The starting design was a 77-residue minibinder set against an F5/8 type C domain-containing protein from Euteleostomi, which it touched mainly through its strands. All structures and binding outcomes here are predictions from modelled interfaces, not measurements.

Target sequence: MQGLLSGLLPDAQISASSARDMLWSPGNARLVGSHSGWFPGPTQPLAGEEWLQVDLGVPKTVGGIITQGARGGEGTSNTDNRAFVRKYRVAHSLDGKDWGFVMDSKTSLPKIFEGNTHYDTPELRRFEETLAQFIRIYPERWSPAGIGMRVEILGCDVPGKPVVFY

Starting binder: DDYTIELLSDELLRVTFNKPFEDTEENVKKLYEEISEFWAKKTGKKKPKEKSFFRLIQQENKDGTIIWLFVLEKDNQ

Predicted structure:
Amino acid sequence: MQGLLSGLLPDAQISASSARDMLWSPGNARLVGSHSGWFPGPTQPLAGEEWLQVDLGVPKTVGGIITQGARGGEGTSNTDNRAFVRKYRVAHSLDGKDWGFVMDSKTSLPKIFEGNTHYDTPELRRFEETLAQFIRIYPERWSPAGIGMRVEILGCDVPGKPVVFY
Amino acid sequence: DDYTIELLSDELLRVTFNKPFEDTEENVKKLYEEISEFWAKKTGKKKPKEKSFFRLIQQENKDGTIIWLFVLEKDNQ
Repeated sequence: MQGLLSGLLPDAQISASSARDMLWSPGNARLVGSHSGWFPGPTQPLAGEEWLQVDLGVPKTVGGIITQGARGGEGTSNTDNRAFVRKYRVAHSLDGKDWGFVMDSKTSLPKIFEGNTHYDTPELRRFEETLAQFIRIYPERWSPAGIGMRVEILGCDVPGKPVVFY
Repeated sequence: DDYTIELLSDELLRVTFNKPFEDTEENVKKLYEEISEFWAKKTGKKKPKEKSFFRLIQQENKDGTIIWLFVLEKDNQ
């Protein structure tokens, strides 16, 4: 791997397993331009039950993720849920139907990534490069305030020049 | 202070601009040098060259404050 991703792809589409009613917008889950985040609809989901999906538009070589927590309160002034995902798994797909997880090379099981410890401080995680168009993030553990998340997908388009995907 | 620098990890830094930043070649070069020096001081490691840092993301707070996230690309020594 020759480098981290940089740059933004305007065509990426974000979707989710569920989202908080009336406040959901795909852009809420972006680090770029969002002051809020993704909050799934259920208040007490089970580990691995909810997911956030990024469609890169075309297959790309992906090798990283940057995550941030979230603050709620869109639609009502000054209401904030300071939430973050502490641990998550990452799945990838070329067609949105057949999914594989990013694996932990030591255990040969789906990797449990260390996520965030604060709603504001971003965290960067790298993983073995994989060709994918679709990326899903499955929260496994989260803050007392629940799941709240913003993401950007990282990979490499050109040797020595990292590219940030949506 | 015109901006503050935070080390978030060995490879991720956050710059928060307290005042508008003029994006001139000279100012950007000065910023990159300062980031490199800050990183070396905080980690106790050899100062990387300016070209080792890449601005990964620009964010804007609700109050208009601009934030840049920088990544250190280890393969570019």

Binder L8, L12 and L69 gathered around target P122, flanked by salt bridges from binder R14 to target D120 and from binder E11 and E73 to target R126. The binder's third strand ran past target L31, V32 and H35, with its Q59 hydrogen bonding to the L31 backbone and to target Q68.

The first round combined E60->D, N61->S and K62->E, and the predicted affinity exceeded that of the starting design. These binder positions, at the end of the third strand and in the next loop, had touched only target H35. Now D60 and E62 both formed salt bridges with target R71, while S61 hydrogen bonded to the H35 backbone. The pose shifted: binder F54 reached target L154, and binder Q58 took over the hydrogen bonds of Q59. Acids beside an arginine plausibly helped, though no substitution was tested alone. All three were kept.

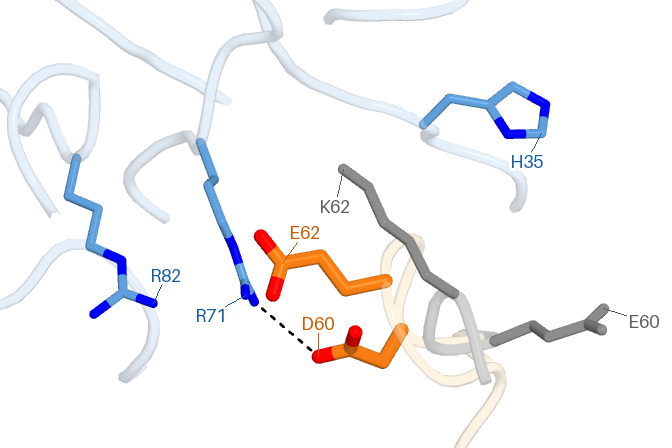
K62->E and E60->D near target H35, R71 and R82, with old side chains gray, new ones orange and target residues blue. The close-ups each come from a single predicted structure, whose polar contacts are dashed; only those that persist from model to model count as bonds in the text.

Against the best design so far, Y32->F, Q58->F and L69->Y together were predicted to leave a much poorer binder. Binder F58 lay against target L31 and V32 but could not make glutamine's hydrogen bonds. Y69, on the fourth strand, still touched target P122, and helix position 32 had no steady contact either way. The pose moved and binder L12 left P122, but the blame could not be divided.

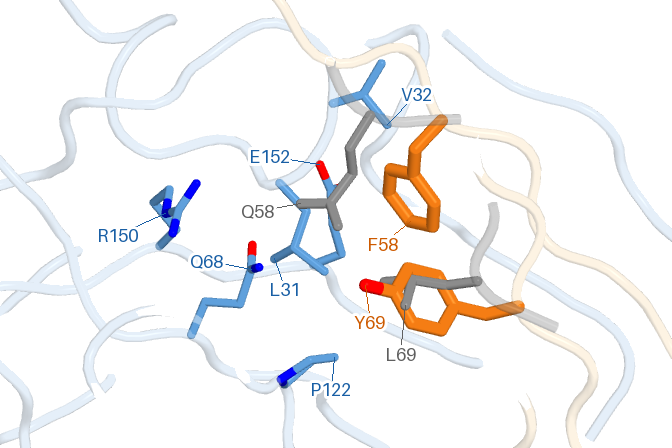
Q58->F and L69->Y with target L31, V32, Q68, P122, R150 and E152.

With E11->Q, the binder held the target less firmly in the model. This loop residue stayed against target L124, but its salt bridge with target R126 became a neutral hydrogen bond. Since the two side chains are nearly the same shape, the charge probably mattered.

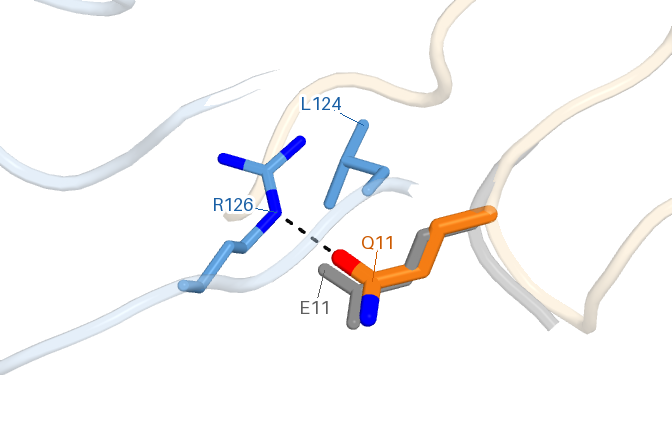
E11->Q beside target L124 and R126.

Next came R55->L, I66->T and V71->R, and predicted binding worsened sharply. No reliable pose emerged. Of these three binder strand residues, only V71 had been in firm contact, with target L124. An arginine may suit that hydrophobic spot poorly, but its effect was not isolated.

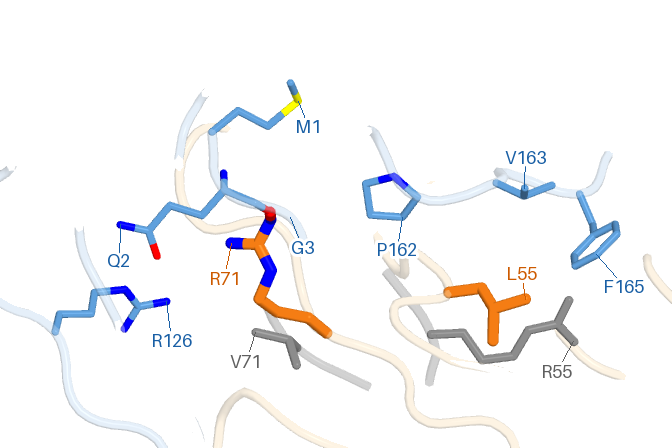
V71->R and R55->L with target M1, Q2, G3, R126, P162, V163 and F165.

The binder carrying L12->K was computed to underperform the best design so far by a wide margin. L12, on the second strand, had rested on target P122 and E123, and the variant could not be placed with confidence. Despite the nearby glutamate, the site seemed to need a hydrophobic side chain, perhaps because burying a charge is costly.

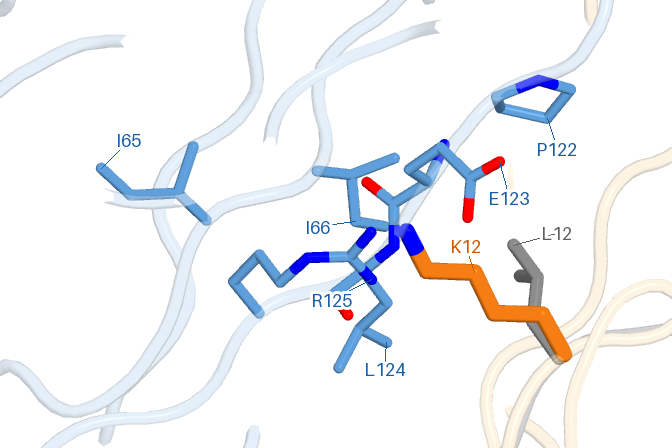
L12->K laid onto the earlier pose, with target I65, I66 and P122 through R125.

Given E11->S, R14->H and K74->V, the variant was expected to fall far short of the best design so far. The model settled on no dependable pose. The substitutions removed the side chains that formed salt bridges with target R126 and D120, along with the binder lysine that lay against target Q2 and R126. Losing both charge pairs at once was a likely cause.

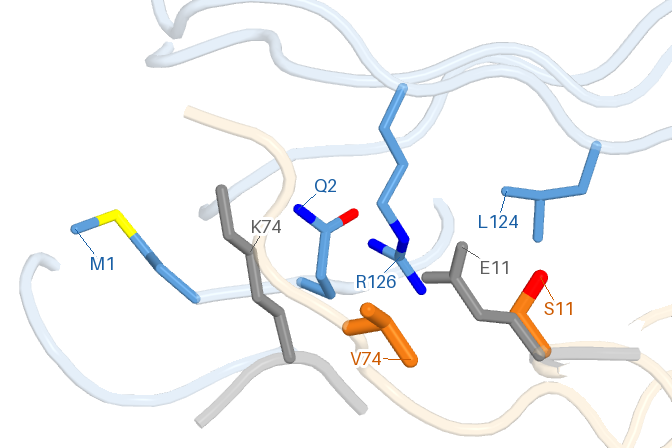
K74->V and E11->S laid onto the earlier pose, with target M1, Q2, L124 and R126.

The affinity predicted for Q58->M trailed far behind that of the best design so far. Methionine kept the packing against target L31 but lost the hydrogen bonds to its backbone and to target Q68. A new salt bridge from binder E62 to target R82 did not compensate, suggesting that the glutamine's amide mattered more than its bulk.

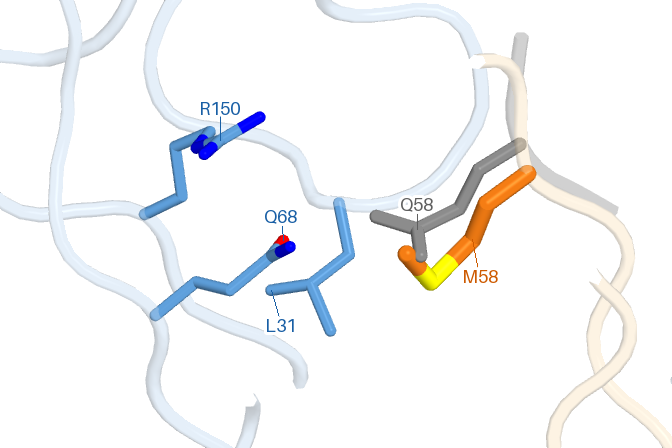
Q58->M with target L31, Q68 and R150.

R14->F was predicted to make a far poorer binder. The arginine had reached from the binder's second strand to target D120, a pairing that an uncharged ring cannot reproduce. The variant's position on the target was left uncertain.

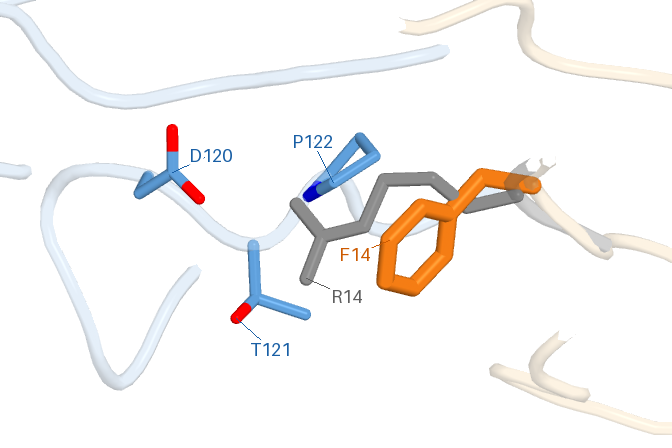
R14->F laid onto the earlier pose, with target D120, T121 and P122.

With R14->L at the same position, the modelled hold on the target was much weaker. The binder shifted, placing L14 on target V32 and L12 on target I66, while its L8 lost target T121. New hydrophobic contacts apparently could not replace the D120 salt bridge, which both R14 substitutions tested alone had removed.

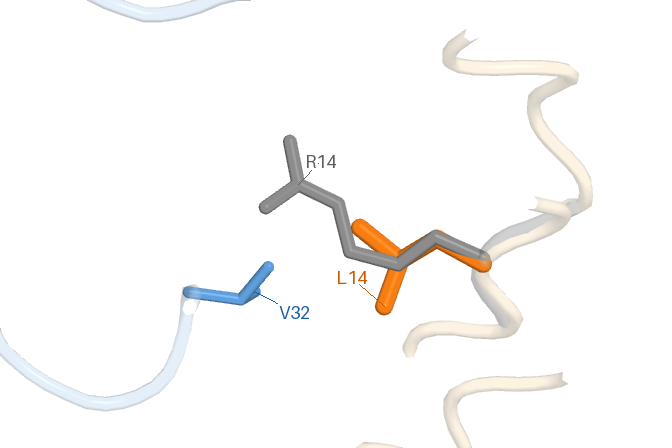
R14->L beside target V32, with the old binder laid onto the new pose.

When Y32->F was tried alone, predicted binding worsened. Neither residue at this position in the binder's helix touched the target steadily, yet the pose shifted, binder Q58 lost target L31, and binder F54 lost target L154. The contacts did not explain why removing one hydroxyl had this effect.

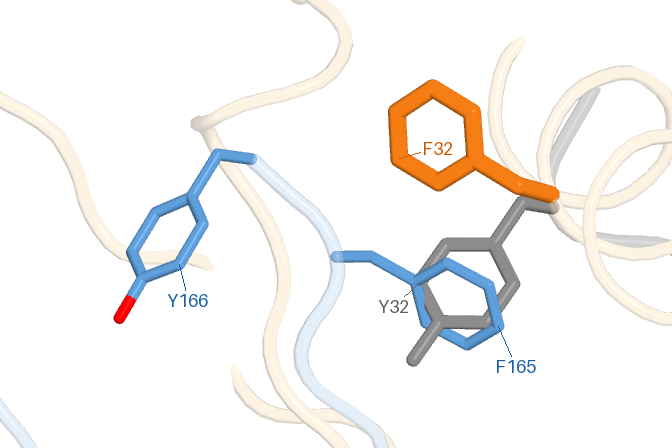
Y32->F with target F165 and Y166.

The binder carrying E73->Y outperformed the best design so far in the prediction. Since the first round, this loop glutamate had only grazed target Q2 and P162. Tyrosine packed against Q2, and binder I57 gained a backbone hydrogen bond with target G33. The ring may have helped seat the binder, although the Q2 contact was not steady in later models. Y73 was carried forward.

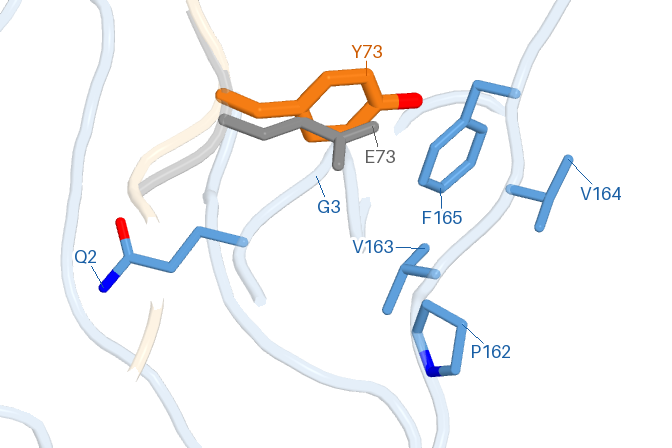
E73->Y with target Q2, G3 and P162 through F165.

Given E11->D, Q58->L and L69->P, the variant was expected to bind far more weakly than the best design so far. It had no trustworthy pose. Aspartate shortened the reach toward target R126, leucine lacked the amide that bonded to target L31 and Q68, and proline could have distorted the strand facing target P122. Any of these might have been responsible.

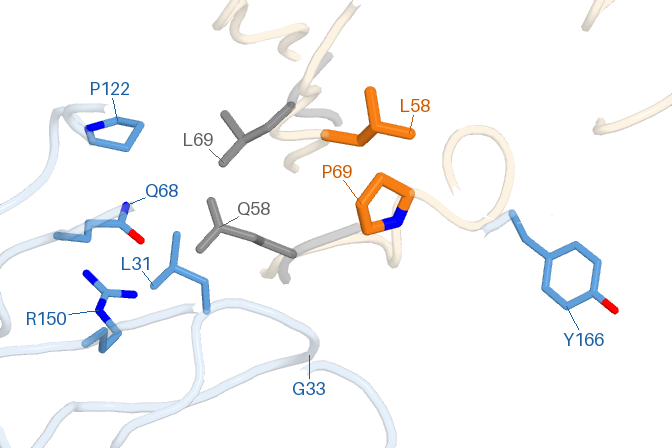
Q58->L and L69->P laid onto the earlier pose, with target L31, G33, Q68, P122, R150 and Y166.

The affinity computed for Q58->R fell well below that of the best design so far. Arginine lay on target V32 and made neither of glutamine's hydrogen bonds. The pose shifted, and binder I57 lost its bond to target G33. Polarity alone was apparently not enough, as glutamine is shorter and can both donate and accept hydrogen bonds.

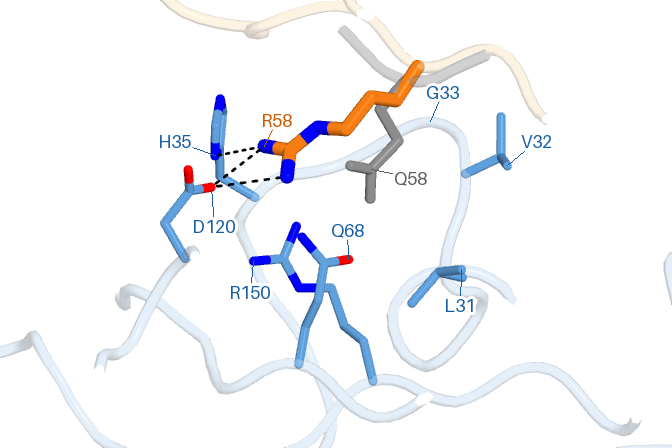
Q58->R with target L31, V32, G33, H35, Q68, D120 and R150.

Against the best design so far, Q59->K was predicted to give a better binder. This third-strand position bonded to target G33 and S34 through its backbone, so the side chain was free to change. Lysine preserved both bonds and added packing against S34, which may account for the gain. K59 was kept.

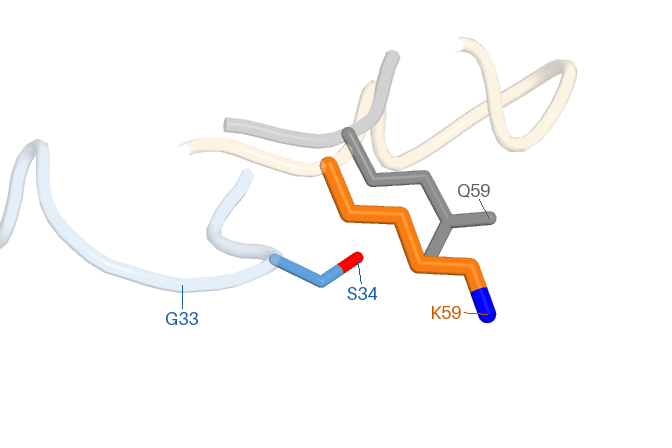
Q59->K beside target G33 and S34.

With L69->Y alone, the binder held the target much less firmly in the model. Tyrosine kept the contact with target P122, reached target L31 and hydrogen bonded to target Q68. However, binder Q58 no longer packed on L31, and binder K59 lost its bonds to target G33 and S34. The larger ring probably crowded the neighbouring strand.

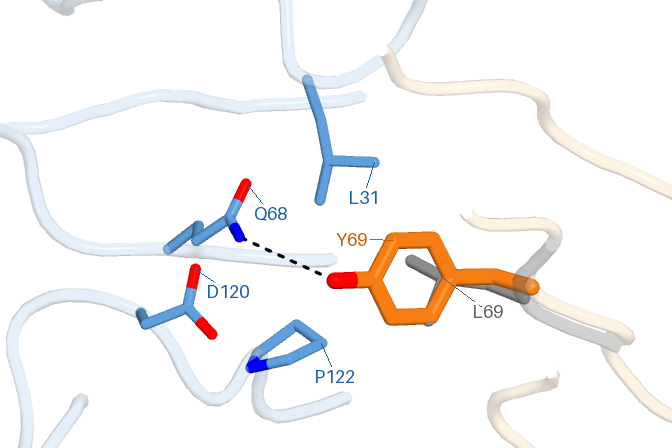
L69->Y with target L31, Q68, D120 and P122.

The best design overall carried Q59->K, E60->D, N61->S, K62->E and E73->Y. It was predicted to bind far better than the start, with a confidently modelled interface.

Final binder: DDYTIELLSDELLRVTFNKPFEDTEENVKKLYEEISEFWAKKTGKKKPKEKSFFRLIQKDSEDGTIIWLFVLYKDNQ

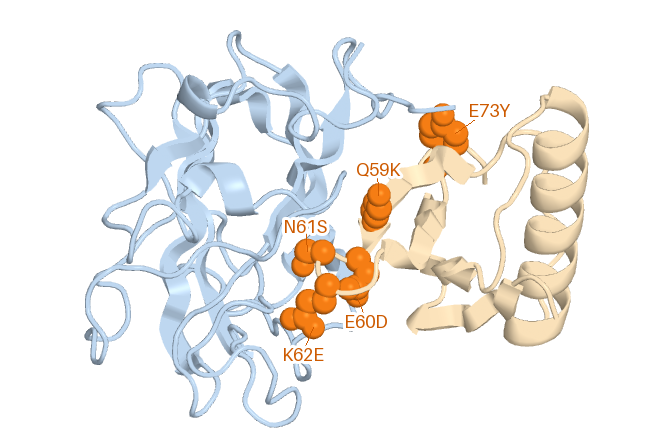
The whole final complex, with the target pale blue, the binder pale orange and side chains that differ from the start as orange spheres.

The predictions favored a binder with leucines at 8, 12 and 69 around target P122, flanked by an arginine at 14 for target D120 and a glutamate at 11 for target R126. On the third strand, they favored glutamine at 58 for the target's L31 backbone and Q68, with the backbone of 57 and 59 bonded to target G33. Binder F54, L56 and V71 covered target L4, V32, L154 and L124, though none was varied alone. Gains came with lysine at 59, tyrosine at 73, and a joint change that set acids at 60 and 62 near target R71. The changes to avoid were neutralizing 11 or 14, replacing Q58, putting a charge at 12 or a bulky ring at 69, and removing the hydroxyl of binder Y32.